Nanobody variants against a Haloprofundus halobacterial output domain-containing protein

The nanobody covers a surface where the edge of a β-sheet runs beside a helical stretch, with hydrophobic side chains between them and charged ones around the rim. The target is a halobacterial output domain-containing protein from Haloprofundus, possibly a single domain of it.

Target sequence: MSAQNYVSGASIPSDYCTLFNPCVDSVVEELVRTVSALRNSSPTEITPLYTAVDPDALETLFGESATGARPNGRVVTFDYEGFEVTVRSPGCITLSPVETA

Starting nanobody: DVQLVESGGGLVQPGGSLRLSCAASGFTFSTADMGWFRQAPGKEREFIGAIIAITGRAYYADSEQGRFTISRDNSKNTLYLQMNSLRPEDTAVYYCAKGILGGLVSNDPGDYDYWGQGTLVTVSS

This is the structural model for those sequences.
């Protein structure tokens, strides 16, 4: 599988996007899993999420009850593991590389 | 008691600059994420940008095109908004706000628990 073209091109011009279902998925687990995959690292090898953002806060903002209580439009942004992470209601995670190295 | 007090607003010519200040008290400013919003007459409150306390990094709404800069001075418990190249459409009441949750920036006013009373910026053509 020749995925190297995506890595070399995607780090600059485009974001990596993934979806999760807030009714059955955890935003924290999906974020950590996605970052681990993009970094080609295990979850124990990447920075613990709580050093960058409060994981309970993320679960509260994007959990099951939050998706049903608010119209779309919530956008949350923070830095994690070299990515600018954007989470959008109802369940979209976008990861943009912060640096070109 | 948490208090946020904006200042520095006023009348400015198109193309001009203003620096807004937000003096904060009643909480540990250095650990709080802080944001700037504005509201033009007859419009909804619009997110301008915010700064994360942990990283010190500011994030801006897509509609902002590099004209505004957010900074903070923890020794003075003060948040700043530097606005350059002002235009008549920037006329609004500008508010600073304290985030409820740590480590993230939100564009949703409902994710901020304390707000200042606002400072009026008028850009007359």
């Amino acid at each position: 599988m020749s995925a190297q073209n995506y890595v070399s091109g995607a780090s600059i011009p485009s974001d990596y996007c993934t979806l999760f279902n807030p009714c059955v998925d955890s935003v924290v687990e999906e974020l950590v899993r996605t970052v681990s995959a993009l970094r080609n690292s295990s979850p124990t090898e990447i920075t613990p999420l709580y050093t960058a953002v409060d994981p309970d806060a993320l679960e509260t903002l994007f959990g099951e009850s939050a998706t049903g209580a608010r119209p779309n439009g919530r956008v949350v942004t923070f830095d994690y593991e070299g990515f600018e992470v954007t989470v959008r209601s109802p369940g979209c995670i976008t990861l943009s590389p912060v640096e070109t190295a | 008691d948490v208090q946020l007090v904006e200042s520095g607003g006023g009348l400015v010519q198109p193309g001009g600059s203003l620096r807004l200040s937000c003096a904060a008290s009643g909480f540990t400013f250095s650990t709080a994420d802080m944001g700037w919003f504005r509201q033009a007459p007859g419009k909804e409150r619009e997110f301008i940008g915010a700064i994360i306390a942990i990283t010190g990094r500011a994030y801006y709404a897509d509609s902002e095109q590099g004209r505004f800069t957010i900074s903070r001075d923890n020794s003075k418990n003060t948040l700043y908004l530097q606005m350059n190249s002002l235009r008549p459409e920037d006329t609004a009441v500008y508010y600073c706000a304290k985030g409820i949750l740590g480590g993230l920036v939100s564009n949703d006013p409902g994710d901020y628990d304390y707000w200042g009373q606002g400072t009026l910026v008028t850009v007359s053509s």

All structures and binding effects here come from computation rather than experiment. Numbering is sequential along each chain and follows no antibody scheme. At the start, the binder's CDR3 pairs with the target strand at Val75 and Thr77, while CDR2 faces target Asp79 and Glu84. Each trial makes swaps in the best design so far, called the template, and is compared with it.

Trial 1. I52L/G110D changes binder Ile52 in CDR2, which grazes target Thr77 and Phe78, and binder Gly110 in CDR3, which has no steady partner. Computationally, the variant binds more favorably than the start and becomes the template. Leu52 only brushes target Phe78 and Asp79, but Asp110 forms a salt bridge with target Arg70, against which binder Asp108 now packs. Charge pairing is a plausible reason, though the two swaps cannot be separated.

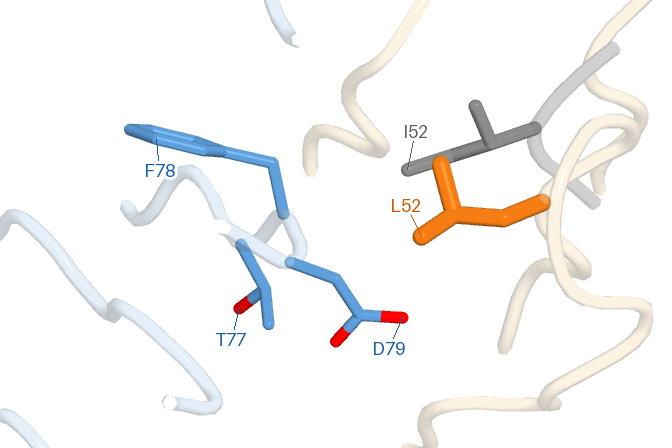
I52L beside target Thr77, Phe78 and Asp79, with the old side chain gray, the new one orange and target residues blue. The close-ups each come from a single predicted structure, whose polar contacts are dashed; the text goes by what most predictions agree on, which may be fewer bonds.

Trial 2. L52I/S106T alters binder Leu52, lightly touching target Phe78 and Asp79, and Ser106 in CDR3, which skims target Val75 and Val76. The binder bearing both is predicted to underperform the template. It takes up no reliable pose, so contacts cannot explain the loss.

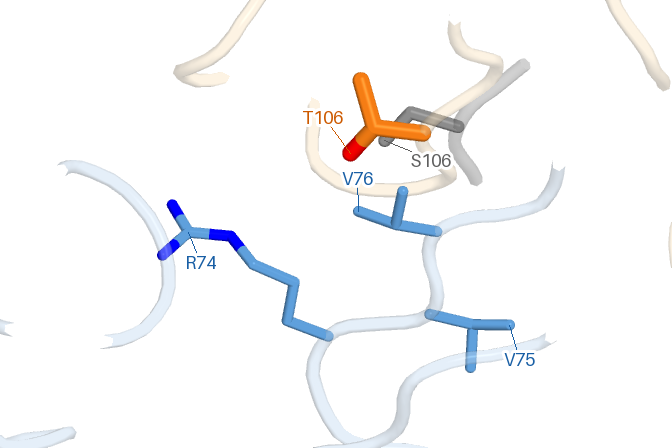
S106T beside target Arg74, Val75 and Val76.

Trial 3. Consider L52Y, which puts an aromatic ring where the binder's leucine brushes target Phe78 and Asp79. It hurts predicted binding. The variant's placement is uncertain, but tyrosine may be too bulky this close to the strand.

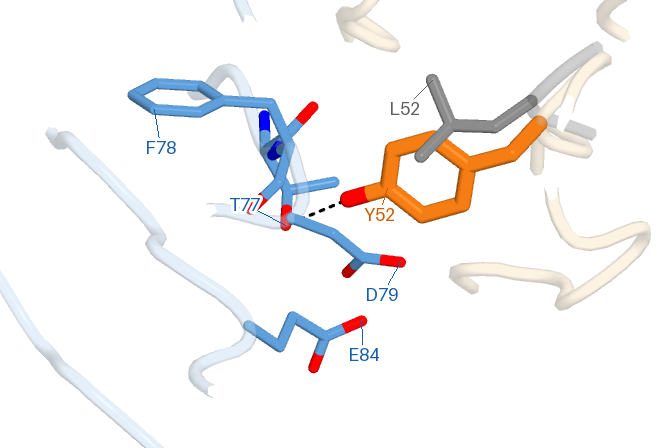
L52Y with target Thr77, Phe78, Asp79 and Glu84.

Trial 4. L52N/V105S makes two binder positions polar: Leu52, near target Phe78, and Val105 in CDR3, which rests against target Thr77 and shares a backbone hydrogen bond with it. When binding is computed, the pair hurts it severely. No dependable pose emerges. Losing nonpolar surface along the strand is a possible cause, at either position or both.

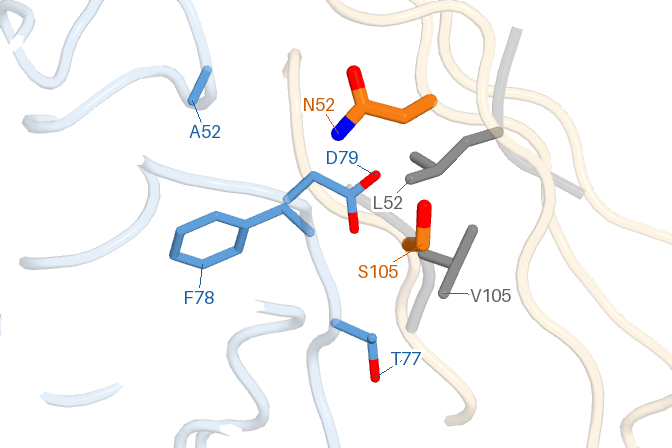
L52N/V105S with target Ala52, Thr77, Phe78 and Asp79.

Trial 5. L101V/L104V shortens two CDR3 leucines. Leu101 lies on target Ala57 and Leu61 in a helix, and Leu104 nestles among target Val53, Val76 and Phe78. This binder is modelled to bind far more loosely, with no trustworthy pose. Valine branches closer to the backbone and probably falls short of one or both hydrophobic patches.

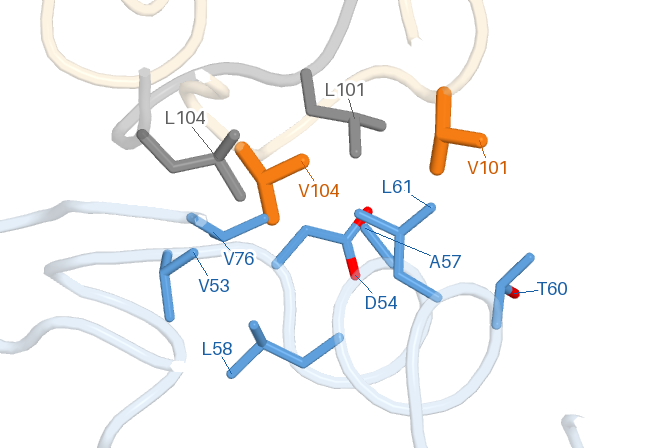
L101V/L104V with target Val53, Ala57, Leu58, Leu61 and Val76.

Trial 6. I54R replaces a CDR2 isoleucine that makes no lasting contact with the target. The swap is predicted to enhance affinity and is carried forward. Arg54 only grazes target Thr51, Ala52 and Asp79, so the contacts explain little. A polar side chain may simply suit this rim of backbone groups and a carboxylate better.

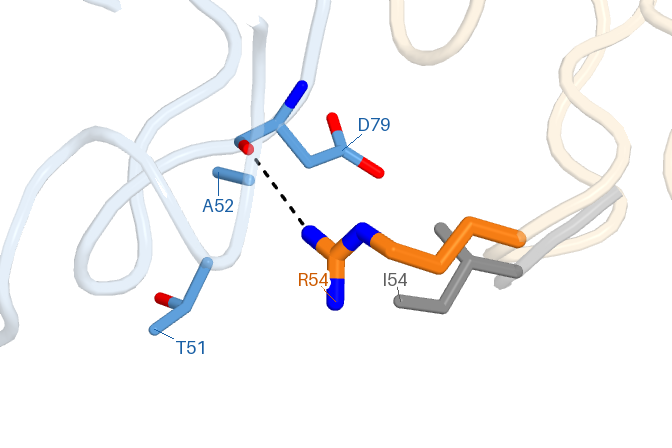
I54R near target Thr51, Ala52 and Asp79.

Trial 7. V105Y enlarges the binder valine that pairs with and leans on target Thr77. Computationally, the variant compares very unfavorably with the template. It cannot be placed with confidence; the ring perhaps crowds the spot where the two backbones meet.

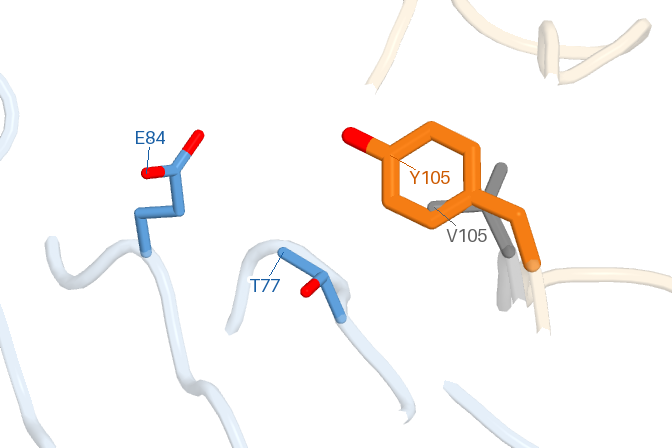
V105Y beside target Thr77 and Glu84.

Trial 8. L101Y changes the binder leucine lying on target Ala57 and Leu61. The binder bearing it outperforms the template in the prediction and takes its place. Tyr101 covers the same residues, and neighboring binder Gly102 gains a backbone hydrogen bond with target Asp54. The broad ring may sit better on the helix and settle the loop where that bond can form.

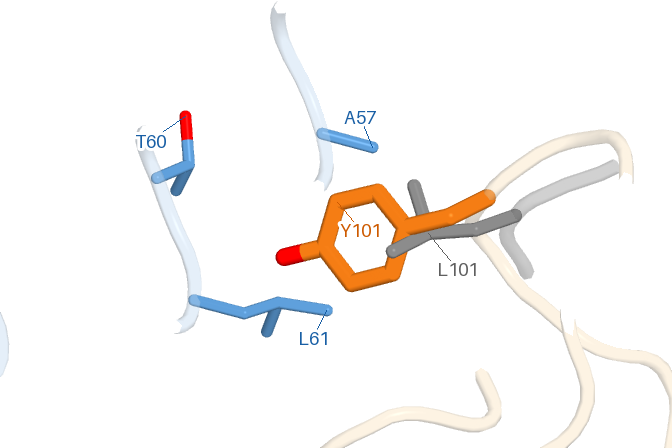
L101Y with target Ala57, Thr60 and Leu61.

Trial 9. Take R54M/G103W. In this template, binder Arg54 rests on target Ala52 and hydrogen-bonds to the backbone of target Asp79, while binder Gly103 scarcely reaches target Ala52, Val53 and Phe78. The pair hurts predicted binding. Both new side chains contact target Thr51 and Ala52, and Trp103 also meets target Val53, but binder Gly102 loses its bond to target Asp54. The added packing seems to come at the expense of the loop's fit.

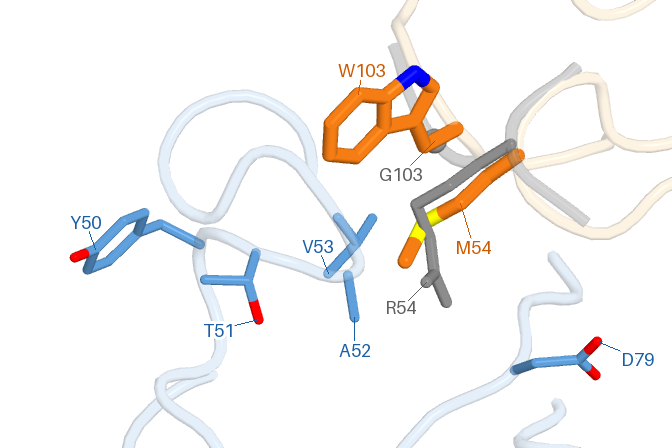
R54M/G103W with target Tyr50, Thr51, Ala52, Val53 and Asp79.

Trial 10. T55S removes a methyl group from a CDR2 threonine that touches and hydrogen-bonds to target Asp79. Evaluated computationally, it neither helps nor hurts binding, so the template stays. Ser55 keeps the hydrogen bond, suggesting that the hydroxyl is the useful part. Nearby, binder Arg54 shifts its hydrogen bond to the backbone of target Thr51, and binder Arg57 loses its salt bridge to target Glu84.

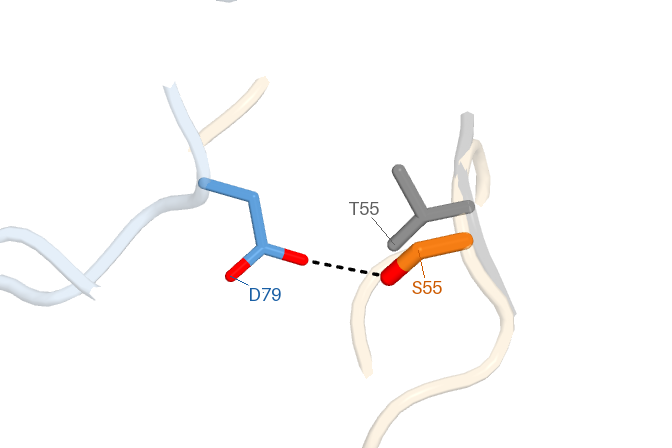
T55S beside target Asp79.

Trial 11. R54N shortens and neutralizes the binder arginine that meets target Ala52 and the Asp79 backbone. This binder is expected to bind much like the template, which is retained. Asn54 hydrogen-bonds to the backbone of target Ala52, so polarity probably matters more here than positive charge.

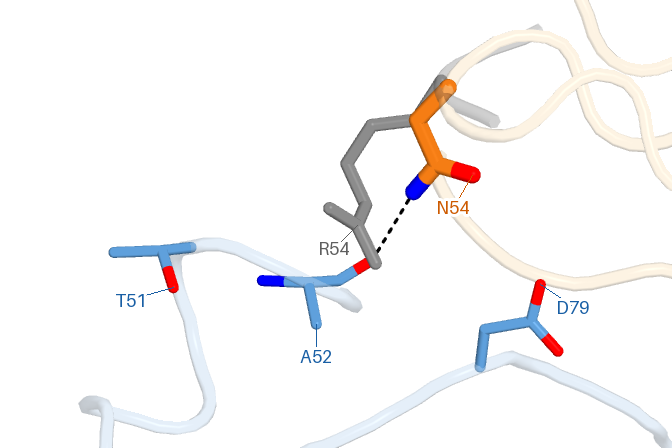
R54N near target Thr51, Ala52 and Asp79.

Trial 12. S106T, now alone, adds a methyl group to the binder serine skimming target Arg74, Val75 and Val76. It is predicted to reduce affinity. Thr106 touches those residues just as lightly, but binder Leu52 loses target Phe78 and binder Thr55 loses target Asp79. The extra branch may nudge the binder enough to loosen CDR2.

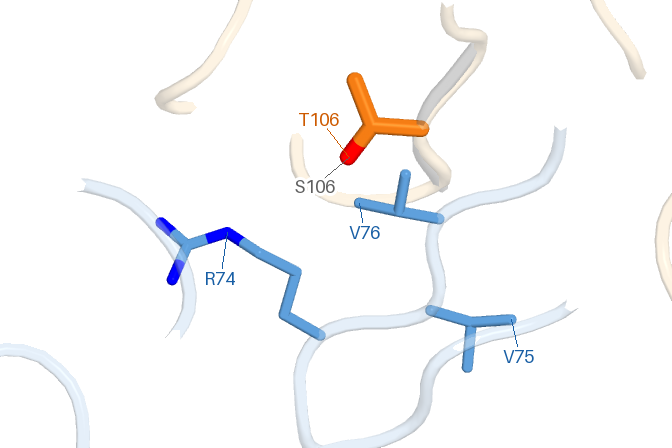
S106T with target Arg74, Val75 and Val76.

Trial 13. R54F/N107E replaces binder Arg54, against target Ala52 and Asp79, and Asn107 in CDR3. That asparagine lies on target Arg74 and Val75, pairs its backbone with Val75, and hydrogen-bonds through its side chain to the target backbone at Gly73 and Val75. Computationally, the variant binds far less favorably. Phe54 finds no steady partner, Glu107 keeps only the backbone pairing and packing with target Val75, and binder Leu52 leaves target Phe78. Neither new side chain can donate a hydrogen bond, which likely contributes.

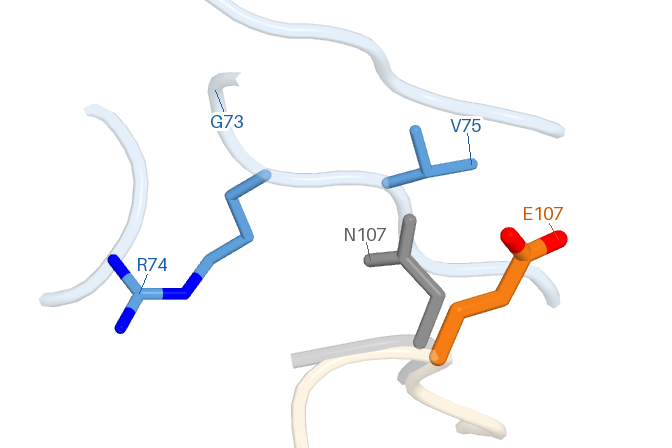
N107E beside target Gly73, Arg74 and Val75.

Trial 14. N107T changes only the binder asparagine that bridges target Gly73 and Val75. The variant is predicted to underperform the template. Thr107 preserves the bonds to target Val75 but loses Gly73 and Arg74, and a salt bridge from binder framework Asp62 to target Arg88 disappears. Threonine appears too short to span both backbone sites.

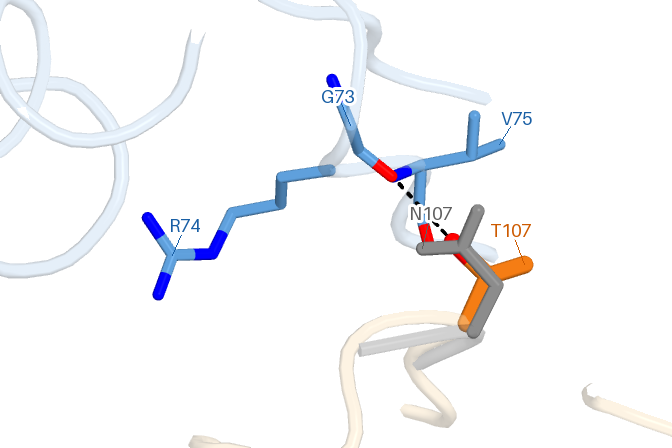
N107T beside target Gly73, Arg74 and Val75.

Trial 15. Consider L52S/V105A, which trims the binder side chains lying on target Phe78 and Thr77, respectively. It greatly hurts modelled binding. Ser52 has no stable contact, Ala105 keeps its backbone bond without the packing, and binder Gly102 loses its bond to target Asp54. Backbone pairing apparently needs nonpolar support, though neither swap can be singled out.

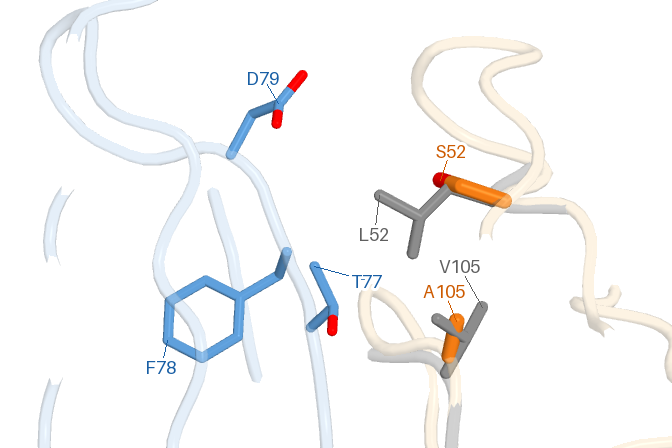
L52S/V105A with target Thr77, Phe78 and Asp79.

Trial 16. G103L adds a side chain where the binder's glycine just reaches target Ala52, Val53 and Phe78. When binding is computed, the swap hurts it badly. Leu103 presses against target Ala52 and Val53, but the bond from binder Gly102 to target Asp54 is lost, as it is in the variant with tryptophan here. Bulk probably pushes this turn away from the target.

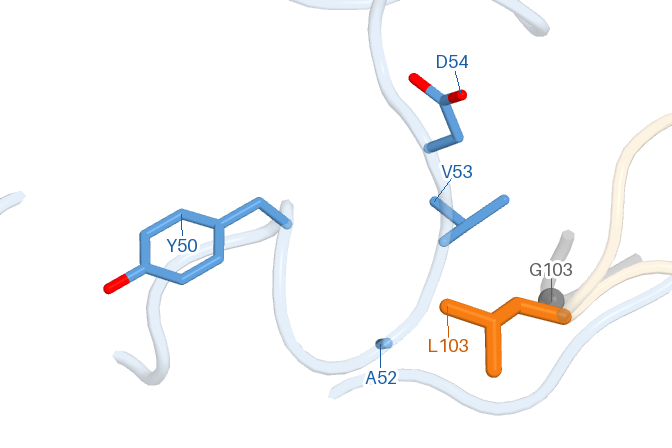
G103L with target Tyr50, Ala52, Val53 and Asp54.

Trial 17. V105D puts a charge in place of the binder valine resting on target Thr77. This binder is predicted to bind far more loosely, and its pose is unresolved. Aspartate is a poor strand former and costly to bury, either of which could explain the result.

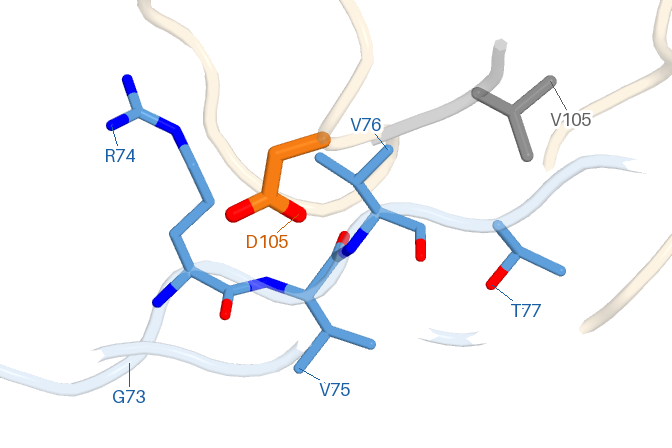
V105D laid onto the template's pose, with target Gly73, Arg74, Val75, Val76 and Thr77.

The best design overall is the template from trial 8, carrying I52L/I54R/L101Y/G110D. It ranks far above the start in predicted binding, and its interface is modelled with confidence.

Final nanobody: DVQLVESGGGLVQPGGSLRLSCAASGFTFSTADMGWFRQAPGKEREFIGAILARTGRAYYADSEQGRFTISRDNSKNTLYLQMNSLRPEDTAVYYCAKGIYGGLVSNDPDDYDYWGQGTLVTVSS

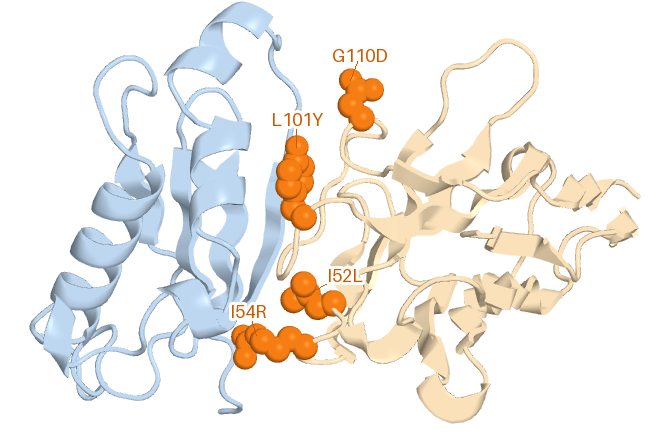
The whole final complex, with the target pale blue, the binder pale orange and side chains that differ from the start as orange spheres.

Against this target, the predictions favor a CDR3 that pairs closely with the exposed strand. That means a compact, nonpolar Val105 on target Thr77, a small Ser106, and the Asn107 amide reaching the target backbone at Gly73 and Val75. Binder Tyr101 covers the helix and Leu104 occupies the hydrophobic patch beside it, while Gly103 seems to let Gly102 approach target Asp54. Acidic binder residues at 108, 110 and 111 complement target Arg70 and Arg74.

In CDR2, the favored pattern is leucine at 52, a polar hydrogen-bond donor at 54 and a hydroxyl at 55. Binder Arg57 and Tyr59 engage target Asp79 and Glu84, and framework Asp62 meets target Arg88, though no trial varies them. The predictions argue against tyrosine at binder position 52, bulk at 103, threonine at 106 or 107, and a ring or negative charge at 105. They also disfavor shortening 101 and 104 together, or making 52 polar while shrinking 105.